The target is an HTH arsR-type domain-containing protein from unclassified Candidatus Aminicenantes, possibly a single domain of it: MKKSMRPYVQSARKLKAMGHPARLGLLAELARSERCVGRLQGCLKLPQPHVSQSLKVLKAAGIVDGRRDKNRVCYRIVDPQVLRILRILKVKESLS

The starting design was an 86-residue helical minibinder: EDLEEEIEALIEALDAEAAEMELDDEQKEAVKELKREIREAAKEWKEFYREFGEDFGEIYKELAKLFAELVKAVIKLFIEDLKKLR

Co-folded model of the target and the binder:
């Protein structure tokens, strides 16, 4: 229905988007700063198809946005609620 | 670590808090949906570990802890949002 009037409905949607192992790992890295795809693969040691699929899901959910930086695509978290959730979690500064 | 046990305990805490609130039908359905999504996510974590666990051993353990904290934070915000709409 309306995305802005029912914040408790959005909680389940955010959990669905964030709650997958690959996606949560990517979000933990992105919580520190904008990251490009090559760096995300290296830091998380995830298979490339999982990184690409996970970023696609997060972008479709409006959680991250990608921008082209020359030959690369770099992502940042753009959803303020997601950023607040990650700060509550005391996300580790680095996974690698 | 048994992520499913920890997740079910968090779901039980959600149920206990919701039971003390006078929720309308829409709010009750939202509780059901959140519980369903939490359980579904936990299943995906087990499947991911089964498929990739040898490659991600230590990373998986840290991410599983982070997932449990995510569930706690989402439940906390969900309950706060319900209280605002009273």
């Amino acid at each position: 229905m309306k995305k802005s009037m029912r914040p408790y409905v959005q909680s389940a949607r955010k959990l669905k988007a964030m709650g997958h192992p690959a996606r949560l790992g990517l979000l933990a890295e992105l919580a520190r700063s904008e990251r490009c795809v090559g760096r995300l693969q290296g830091c998380l040691k995830l298979p490339q198809p999982h990184v690409s699929q996970s970023l696609k899901v997060l972008k479709a959910a409006g959680i991250v946005d990608g921008r082209r930086d020359k030959n690369r695509v770099c992502y940042r978290i753009v959803d303020p609620q997601v950023l607040r959730i990650l700060r509550i979690l005391k996300v580790k500064e680095s996974l690698s | 670590e048994d992520l499913e046990e920890e997740i079910e305990a968090l779901i039980e805490a959600l149920d206990a808090e919701a039971a003390e609130m006078e929720l309308d039908d829409e709010q009750k359905e939202a509780v059901k949906e959140l519980k369903r999504e939490i359980r579904e996510a936990a299943k995906e974590w087990k499947e991911f570990y089964r498929e990739f666990g040898e490659d991600f051993g230590e990373i998986y353990k840290e991410l599983a802890k982070l997932f449990a904290e995510l569930v706690k934070a989402v439940i906390k915000l969900f309950i706060e949002d319900l209280k605002k709409l009273r």

The binder laid its second and third helices across a largely hydrophobic site. This ran from target P7 and Y8, through L15, M18 and L24 with I85 and L89 alongside, past the G19, H20 and P21 segment, to L46 and H50. All structures and outcomes here are computed, and no affinity was measured. Each trial edited the template, meaning the best design so far, and was compared with it.

## Trial 1: positions 41 and 62

Changing A to N at position 41 and E to R at position 62 was predicted to strengthen binding, and both entered the template. Binder A41 had only grazed target G19, whereas the asparagine packed there and hydrogen-bonded to the backbone of target L15. The arginine bonded to the backbone of target L95, which the glutamate had hardly reached. Both can donate hydrogen bonds to exposed carbonyls, so either may have helped.

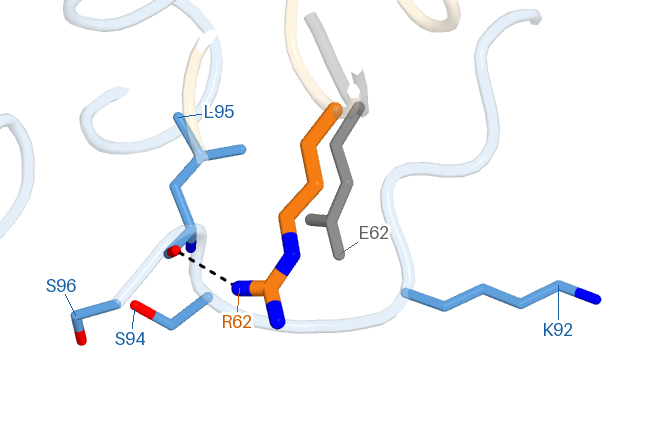
E to R at position 62, with the old side chain gray, the new one orange, and target K92, S94, L95 and S96 blue. These views use one predicted model apiece and draw its polar contacts as dashes; a bond that most other predictions lack is treated as absent in the text.

## Trial 2: positions 33, 37, 56 and 74

The edits were E to L at position 33, E to T at 37, F to W at 56 and V to F at 74. They came out ahead in the prediction and were kept. Binder L33 traded a salt bridge with target R6 for packing on V9 and A12, while T37 settled against target L15 and K16. The tryptophan added target P21 and a hydrogen bond to the L44 backbone. Binder F74 spread over target S11, L15, M18 and I85, where valine had met A12 and I85. Fuller coverage of nonpolar surface probably contributed, though no edit was isolated.

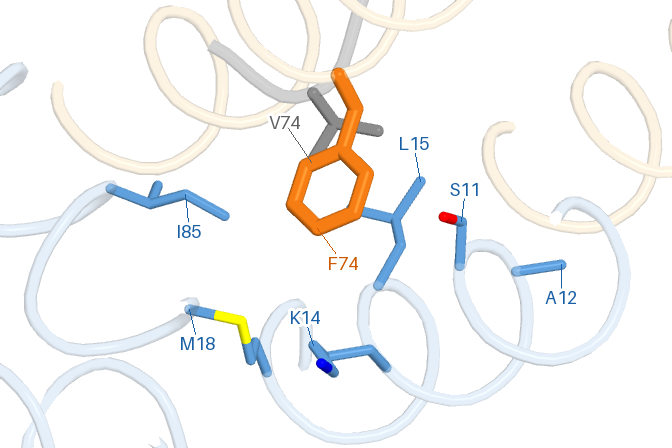
V to F at position 74, near target S11, L15, M18 and I85.

## Trial 3: positions 26 and 81

With E to D at position 26 and D to M at 81, predicted affinity was higher, and the template took both. The glutamate had rested on target K2 and M5; the shorter aspartate formed a salt bridge with K2 and a hydrogen bond to S4. At 81, a carboxylate that skimmed target Y8 gave way to a methionine packed on P7 and Y8, plausibly a better match for those rings.

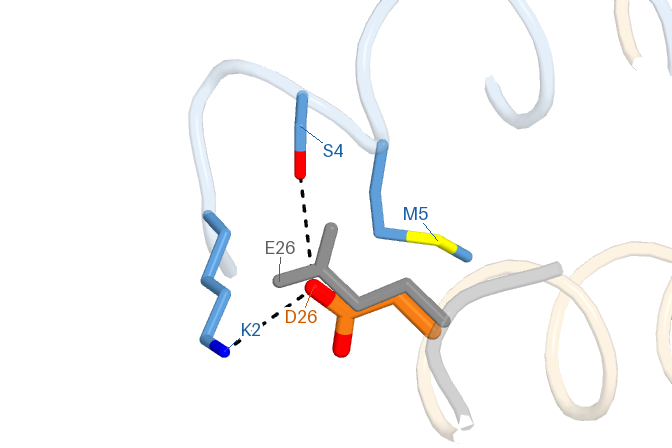
E to D at position 26, beside target K2, S4 and M5.

## Trial 4: positions 26, 74 and 81

Together, D to M at position 26, F to I at 74 and M to T at 81 had a negative predicted effect and were dropped. Methionine still lay along the target's N-terminus but lost the polar bonds to K2 and S4. Isoleucine held only target L15, giving up K14, M18 and I85, and so perhaps underfilled the patch. Threonine retained target P7 and Y8.

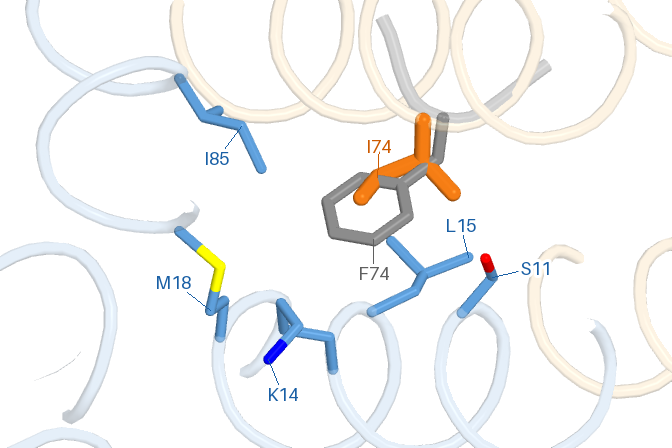
F to I at position 74, with target K14, L15, M18 and I85.

## Trial 5: positions 59, 62 and 66

A design with I to F at position 59, R to W at 62 and L to Y at 66 was less likely to bind, by the model, and was set aside. Binder F59 found target L44. The tryptophan moved to target A28, abandoning arginine's hydrogen bond to the L95 backbone, and the tyrosine exchanged target V91 for L86. The new aromatic packing apparently did not compensate for the looser hold on the target's C-terminal tail.

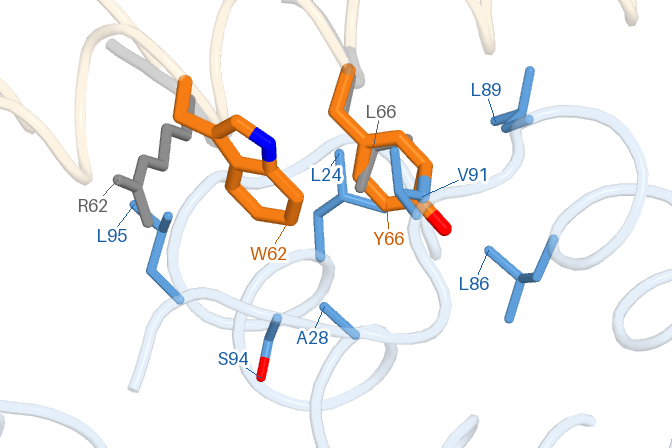
L to Y at position 66 and R to W at 62, among target L24, A28, L89 and L95.

## Trial 6: positions 60 and 66

Replacing Y with W at position 60 and L with A at 66 was predicted to weaken binding, so the template stood. Neither residue at 60 had a steady target contact. Binder L66 had nestled against target L24, L89 and V91, which alanine could scarcely reach. That lost packing is the likelier cause, although the tryptophan could have affected the binder's own fold.

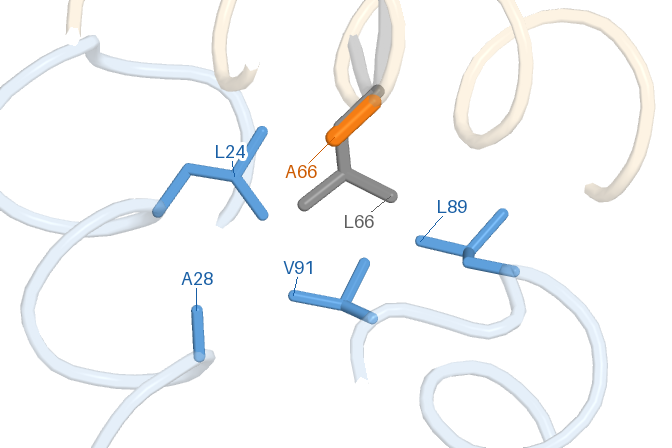
L to A at position 66, facing target L24, L89 and V91.

## Trial 7: positions 44 and 69

E to D at position 44 and E to K at 69 left predicted affinity about the same and were not adopted. Aspartate preserved the salt bridge to target K16 and the contact with H20. Lysine leaned on target L89 as glutamate had, suggesting that this contact used the side chain's aliphatic stem rather than its charge.

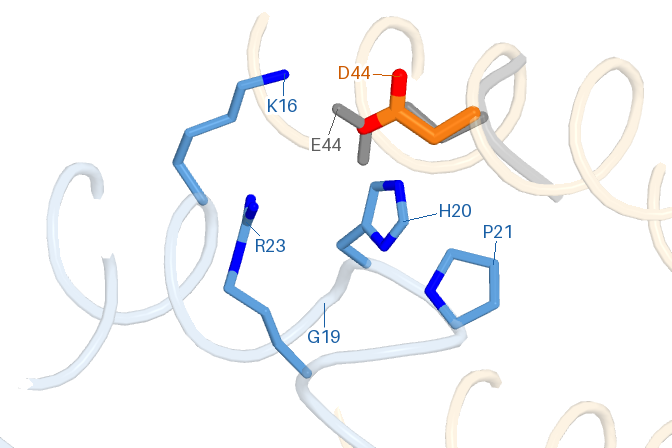
E to D at position 44, near target K16 and H20.

## Trial 8: positions 27, 52, 70 and 82

This trial combined Q to P at position 27, F to Y at 52, L to V at 70 and L to Y at 82. It came out behind in the prediction and was discarded. Valine kept target M18 but lost L15 and L89, thinning the middle of the interface. Binder Y52 kept target L46 but lost P47 and H50, and at 82 a backbone hydrogen bond replaced packing on target Y8. Proline gave up a marginal contact with target Y8 and may have disturbed its own helix. The cause cannot be singled out.

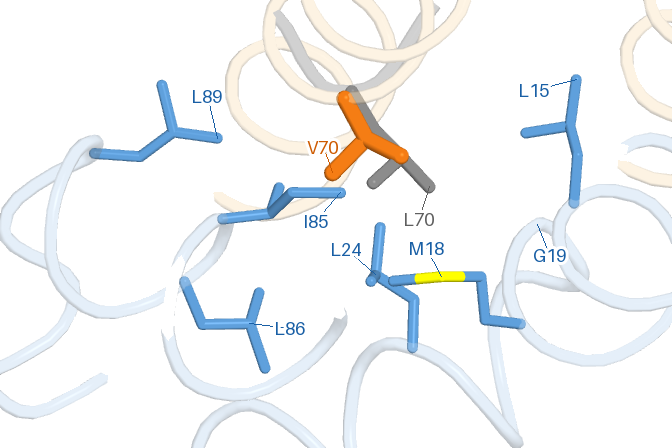
L to V at position 70, opposite target L15, M18 and L89.

## Trial 9: positions 40, 48, 69 and 74

After E to D at position 40, F to N at 48, E to L at 69 and F to L at 74, predicted affinity was far lower, and none was retained. Asparagine hydrogen-bonded to target H20 and stayed on P21, but lost the ring's packing on H20 and L46. Leucine at 74, like isoleucine earlier, reached only target L15. Binder D40 lost a faint contact with target K16, while position 69 remained on target L89. Removing the two aromatic rings seems the best explanation.

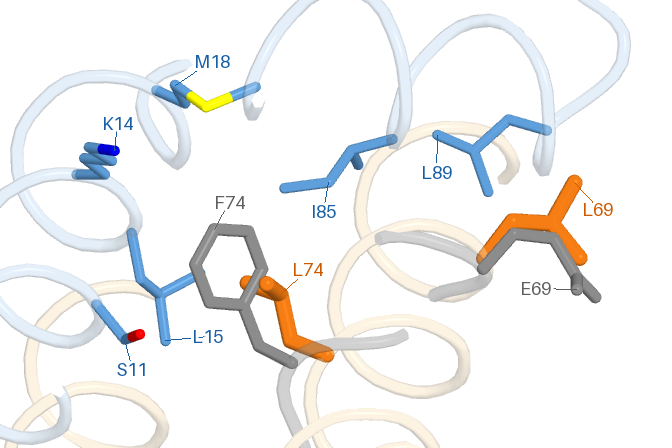
F to L at position 74 and E to L at 69, with target L15, M18, I85 and L89.

## Trial 10: positions 1, 52 and 65

The predicted effect of E to S at position 1, F to Y at 52 and K to R at 65 was positive, and all were carried forward. The contacts do not explain why. Positions 1 and 65 had no steady partner on the target before or after, and the tyrosine kept target L46 and H50 while losing P47. Since Y52 also appeared in trial 8, it evidently did not decide both outcomes.

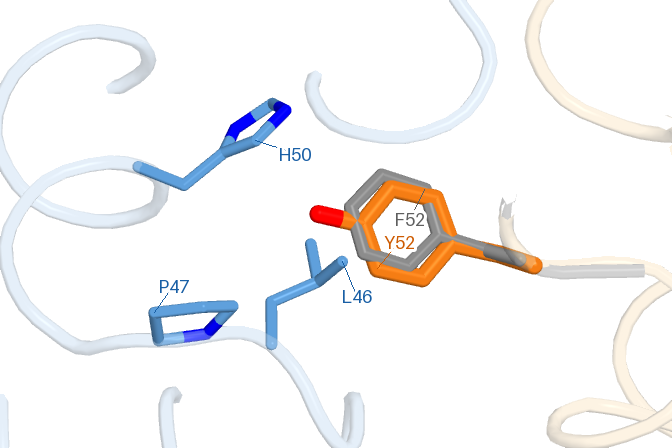
F to Y at position 52, beside target L46, P47 and H50.

## Trial 11: positions 26, 38, 62 and 81

D to K at position 26, I to V at 38, R to I at 62 and M to T at 81 were predicted to weaken binding and went no further. Lysine put a like charge near target K2 and lost the bonds to K2 and S4. In this template, binder R62 formed a salt bridge with target E93, bonded to the S94 backbone and packed on L95; isoleucine did none of this. Threonine lost target P7, while position 38 stayed marginal. Losing polar anchors at both target termini was probably costly.

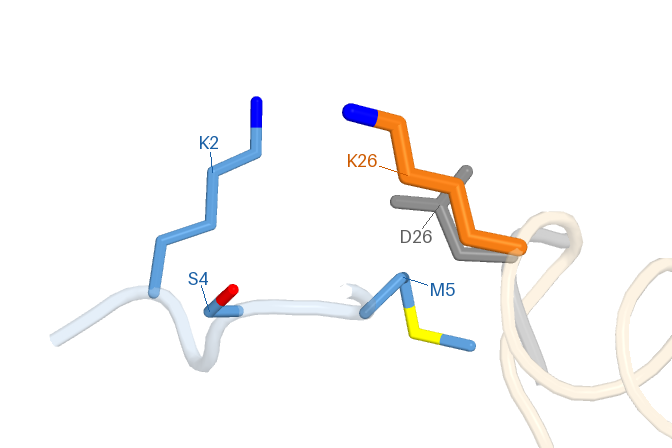
D to K at position 26, near target K2, S4 and M5.

## Trial 12: positions 33, 45 and 78

With L to Y at position 33, W to M at 45 and F to L at 78, the design came out far behind in the prediction and was rejected. Methionine still covered target H20, P21 and L24 but, lacking the indole NH, could not hydrogen-bond to the G19 backbone. Tyrosine shifted from target V9 toward R13, and leucine lost target S11. The binder's hold on target S4 and M5 also loosened. The missing tryptophan is a strong suspect, though it was not tested alone.

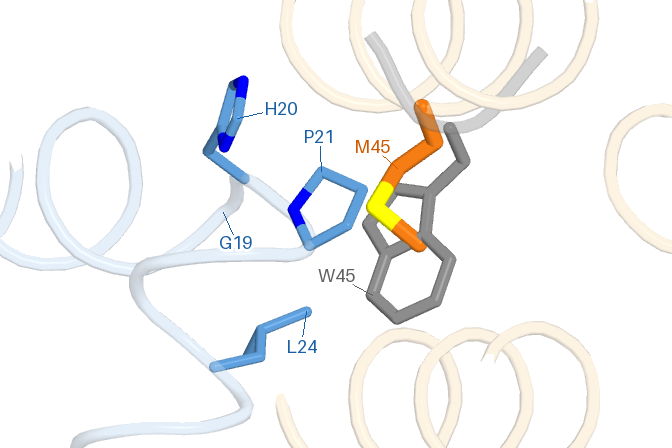
W to M at position 45, against target G19, H20, P21 and L24.

## Trial 13: positions 55 and 59

The model saw little difference after D to T at position 55 and I to V at 59, so the template was unchanged. Threonine packed on target K45, which aspartate had only brushed. Valine no longer reached target L95, and binder R62 lost its salt bridge to target E93. These peripheral changes may have been minor or may have cancelled.

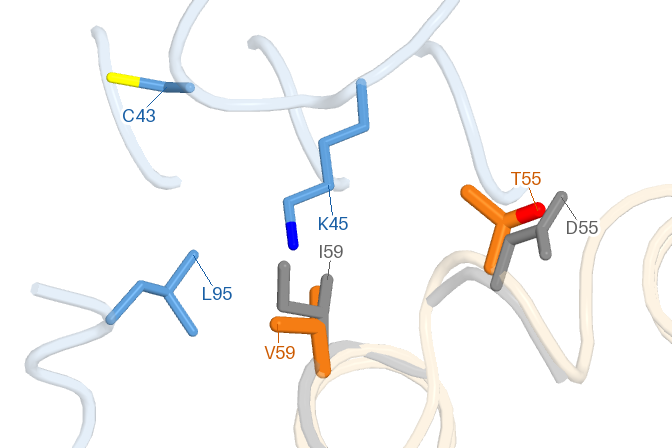
I to V at position 59 and D to T at 55, with target C43, K45 and L95.

## Trial 14: positions 40 and 59

E to Y at position 40 and I to F at 59 were neutral in the prediction and were not kept. Tyrosine packed on target K16 in place of a salt bridge, and phenylalanine moved from target L95 to L44. The salt bridges of binder E44 and R62 disappeared too, so these were apparently dispensable. The result also points away from F59 as the main problem in trial 5.

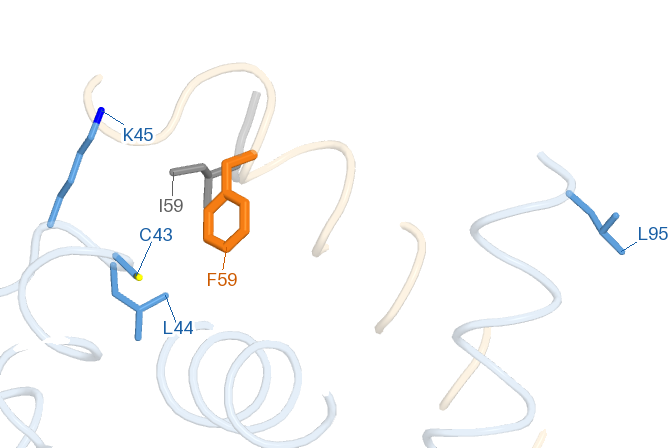
I to F at position 59, near target L44 and L95.

## Trial 15: positions 59, 78, 79 and 81

Predicted affinity held roughly steady with I to M at position 59, F to L at 78, I to L at 79 and M to Q at 81, and the template remained. Methionine swapped target L95 for L44, and position 79 stayed off the interface. Binder L78 and Q81 both kept target Y8 while losing S11 and P7, respectively. Tolerance of L78 here suggests that the large predicted drop in trial 12 owed more to position 33 or 45.

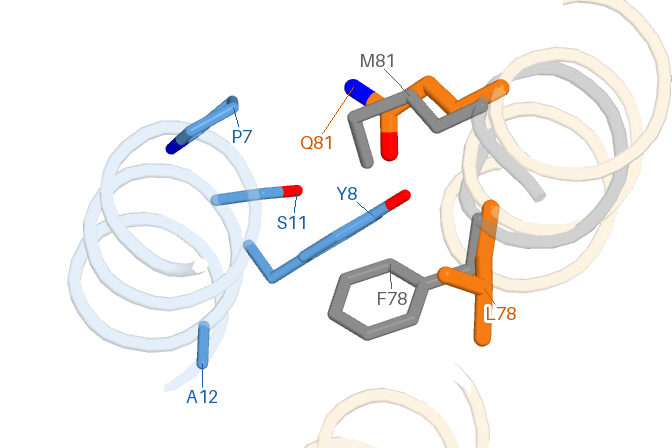
M to Q at position 81 and F to L at 78, with target P7, Y8 and S11.

## Trial 16: positions 33, 40 and 59

L to M at position 33, E to D at 40 and I to M at 59 made no appreciable difference to predicted binding and were left out. Binder M33 kept target V9 and A12 and added Y8, while M59 again moved to target L44. Both binder salt bridges to target K16 vanished without evident cost, which argues against blaming D40 for trial 9.

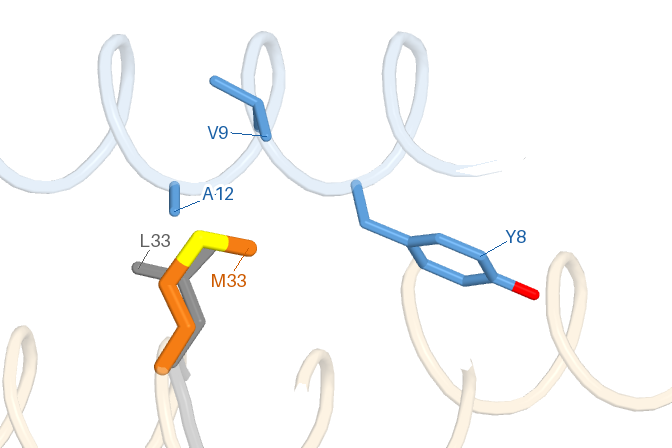
L to M at position 33, beside target Y8, V9 and A12.

## What the target wants

The best design was the template from trial 10, carrying the edits of trials 1, 2, 3 and 10. It came out far ahead of the start in the prediction, with a confidently modelled interface.

Its sequence was: SDLEEEIEALIEALDAEAAEMELDDDQKEAVKLLKRTIRENAKEWKEFYREYGEDWGEIYKRLARLFAELVKAFIKLFIEMLKKLR

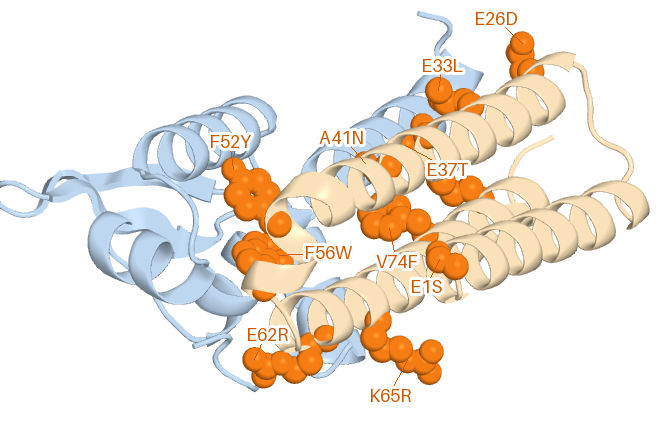
The final complex, with the target pale blue, the binder pale orange, and side chains that differ from the start as orange spheres.

Because edits came in groups, individual preferences are inferences. The predictions favor a well-filled hydrophobic center: binder F74 over target L15, M18 and I85, with leucines at 66 and 70 against target L89 and its neighbors. They favor aromatics at binder positions 45, 48 and 56 around target P21, where the tryptophans also hydrogen-bond to the target backbone.

Around that center, the favored designs had binder N41 bonding to the backbone at target K16, D26 facing target K2 and S4, and R62 holding the target's tail. Leucine or methionine suited binder position 33. Positions 40, 59 and 78 tolerated substitution, as did glutamine for methionine at 81, and the salt bridges to target K16 and E93 seemed optional.

The predictions argue against shrinking binder positions 45, 48, 66, 70 or 74, and against giving up the hydrogen-bonding side chains at 26 and 62. Bulk alone was not rewarded; the favored side chains fitted the nonpolar surface and supplied polar partners where the target offered them.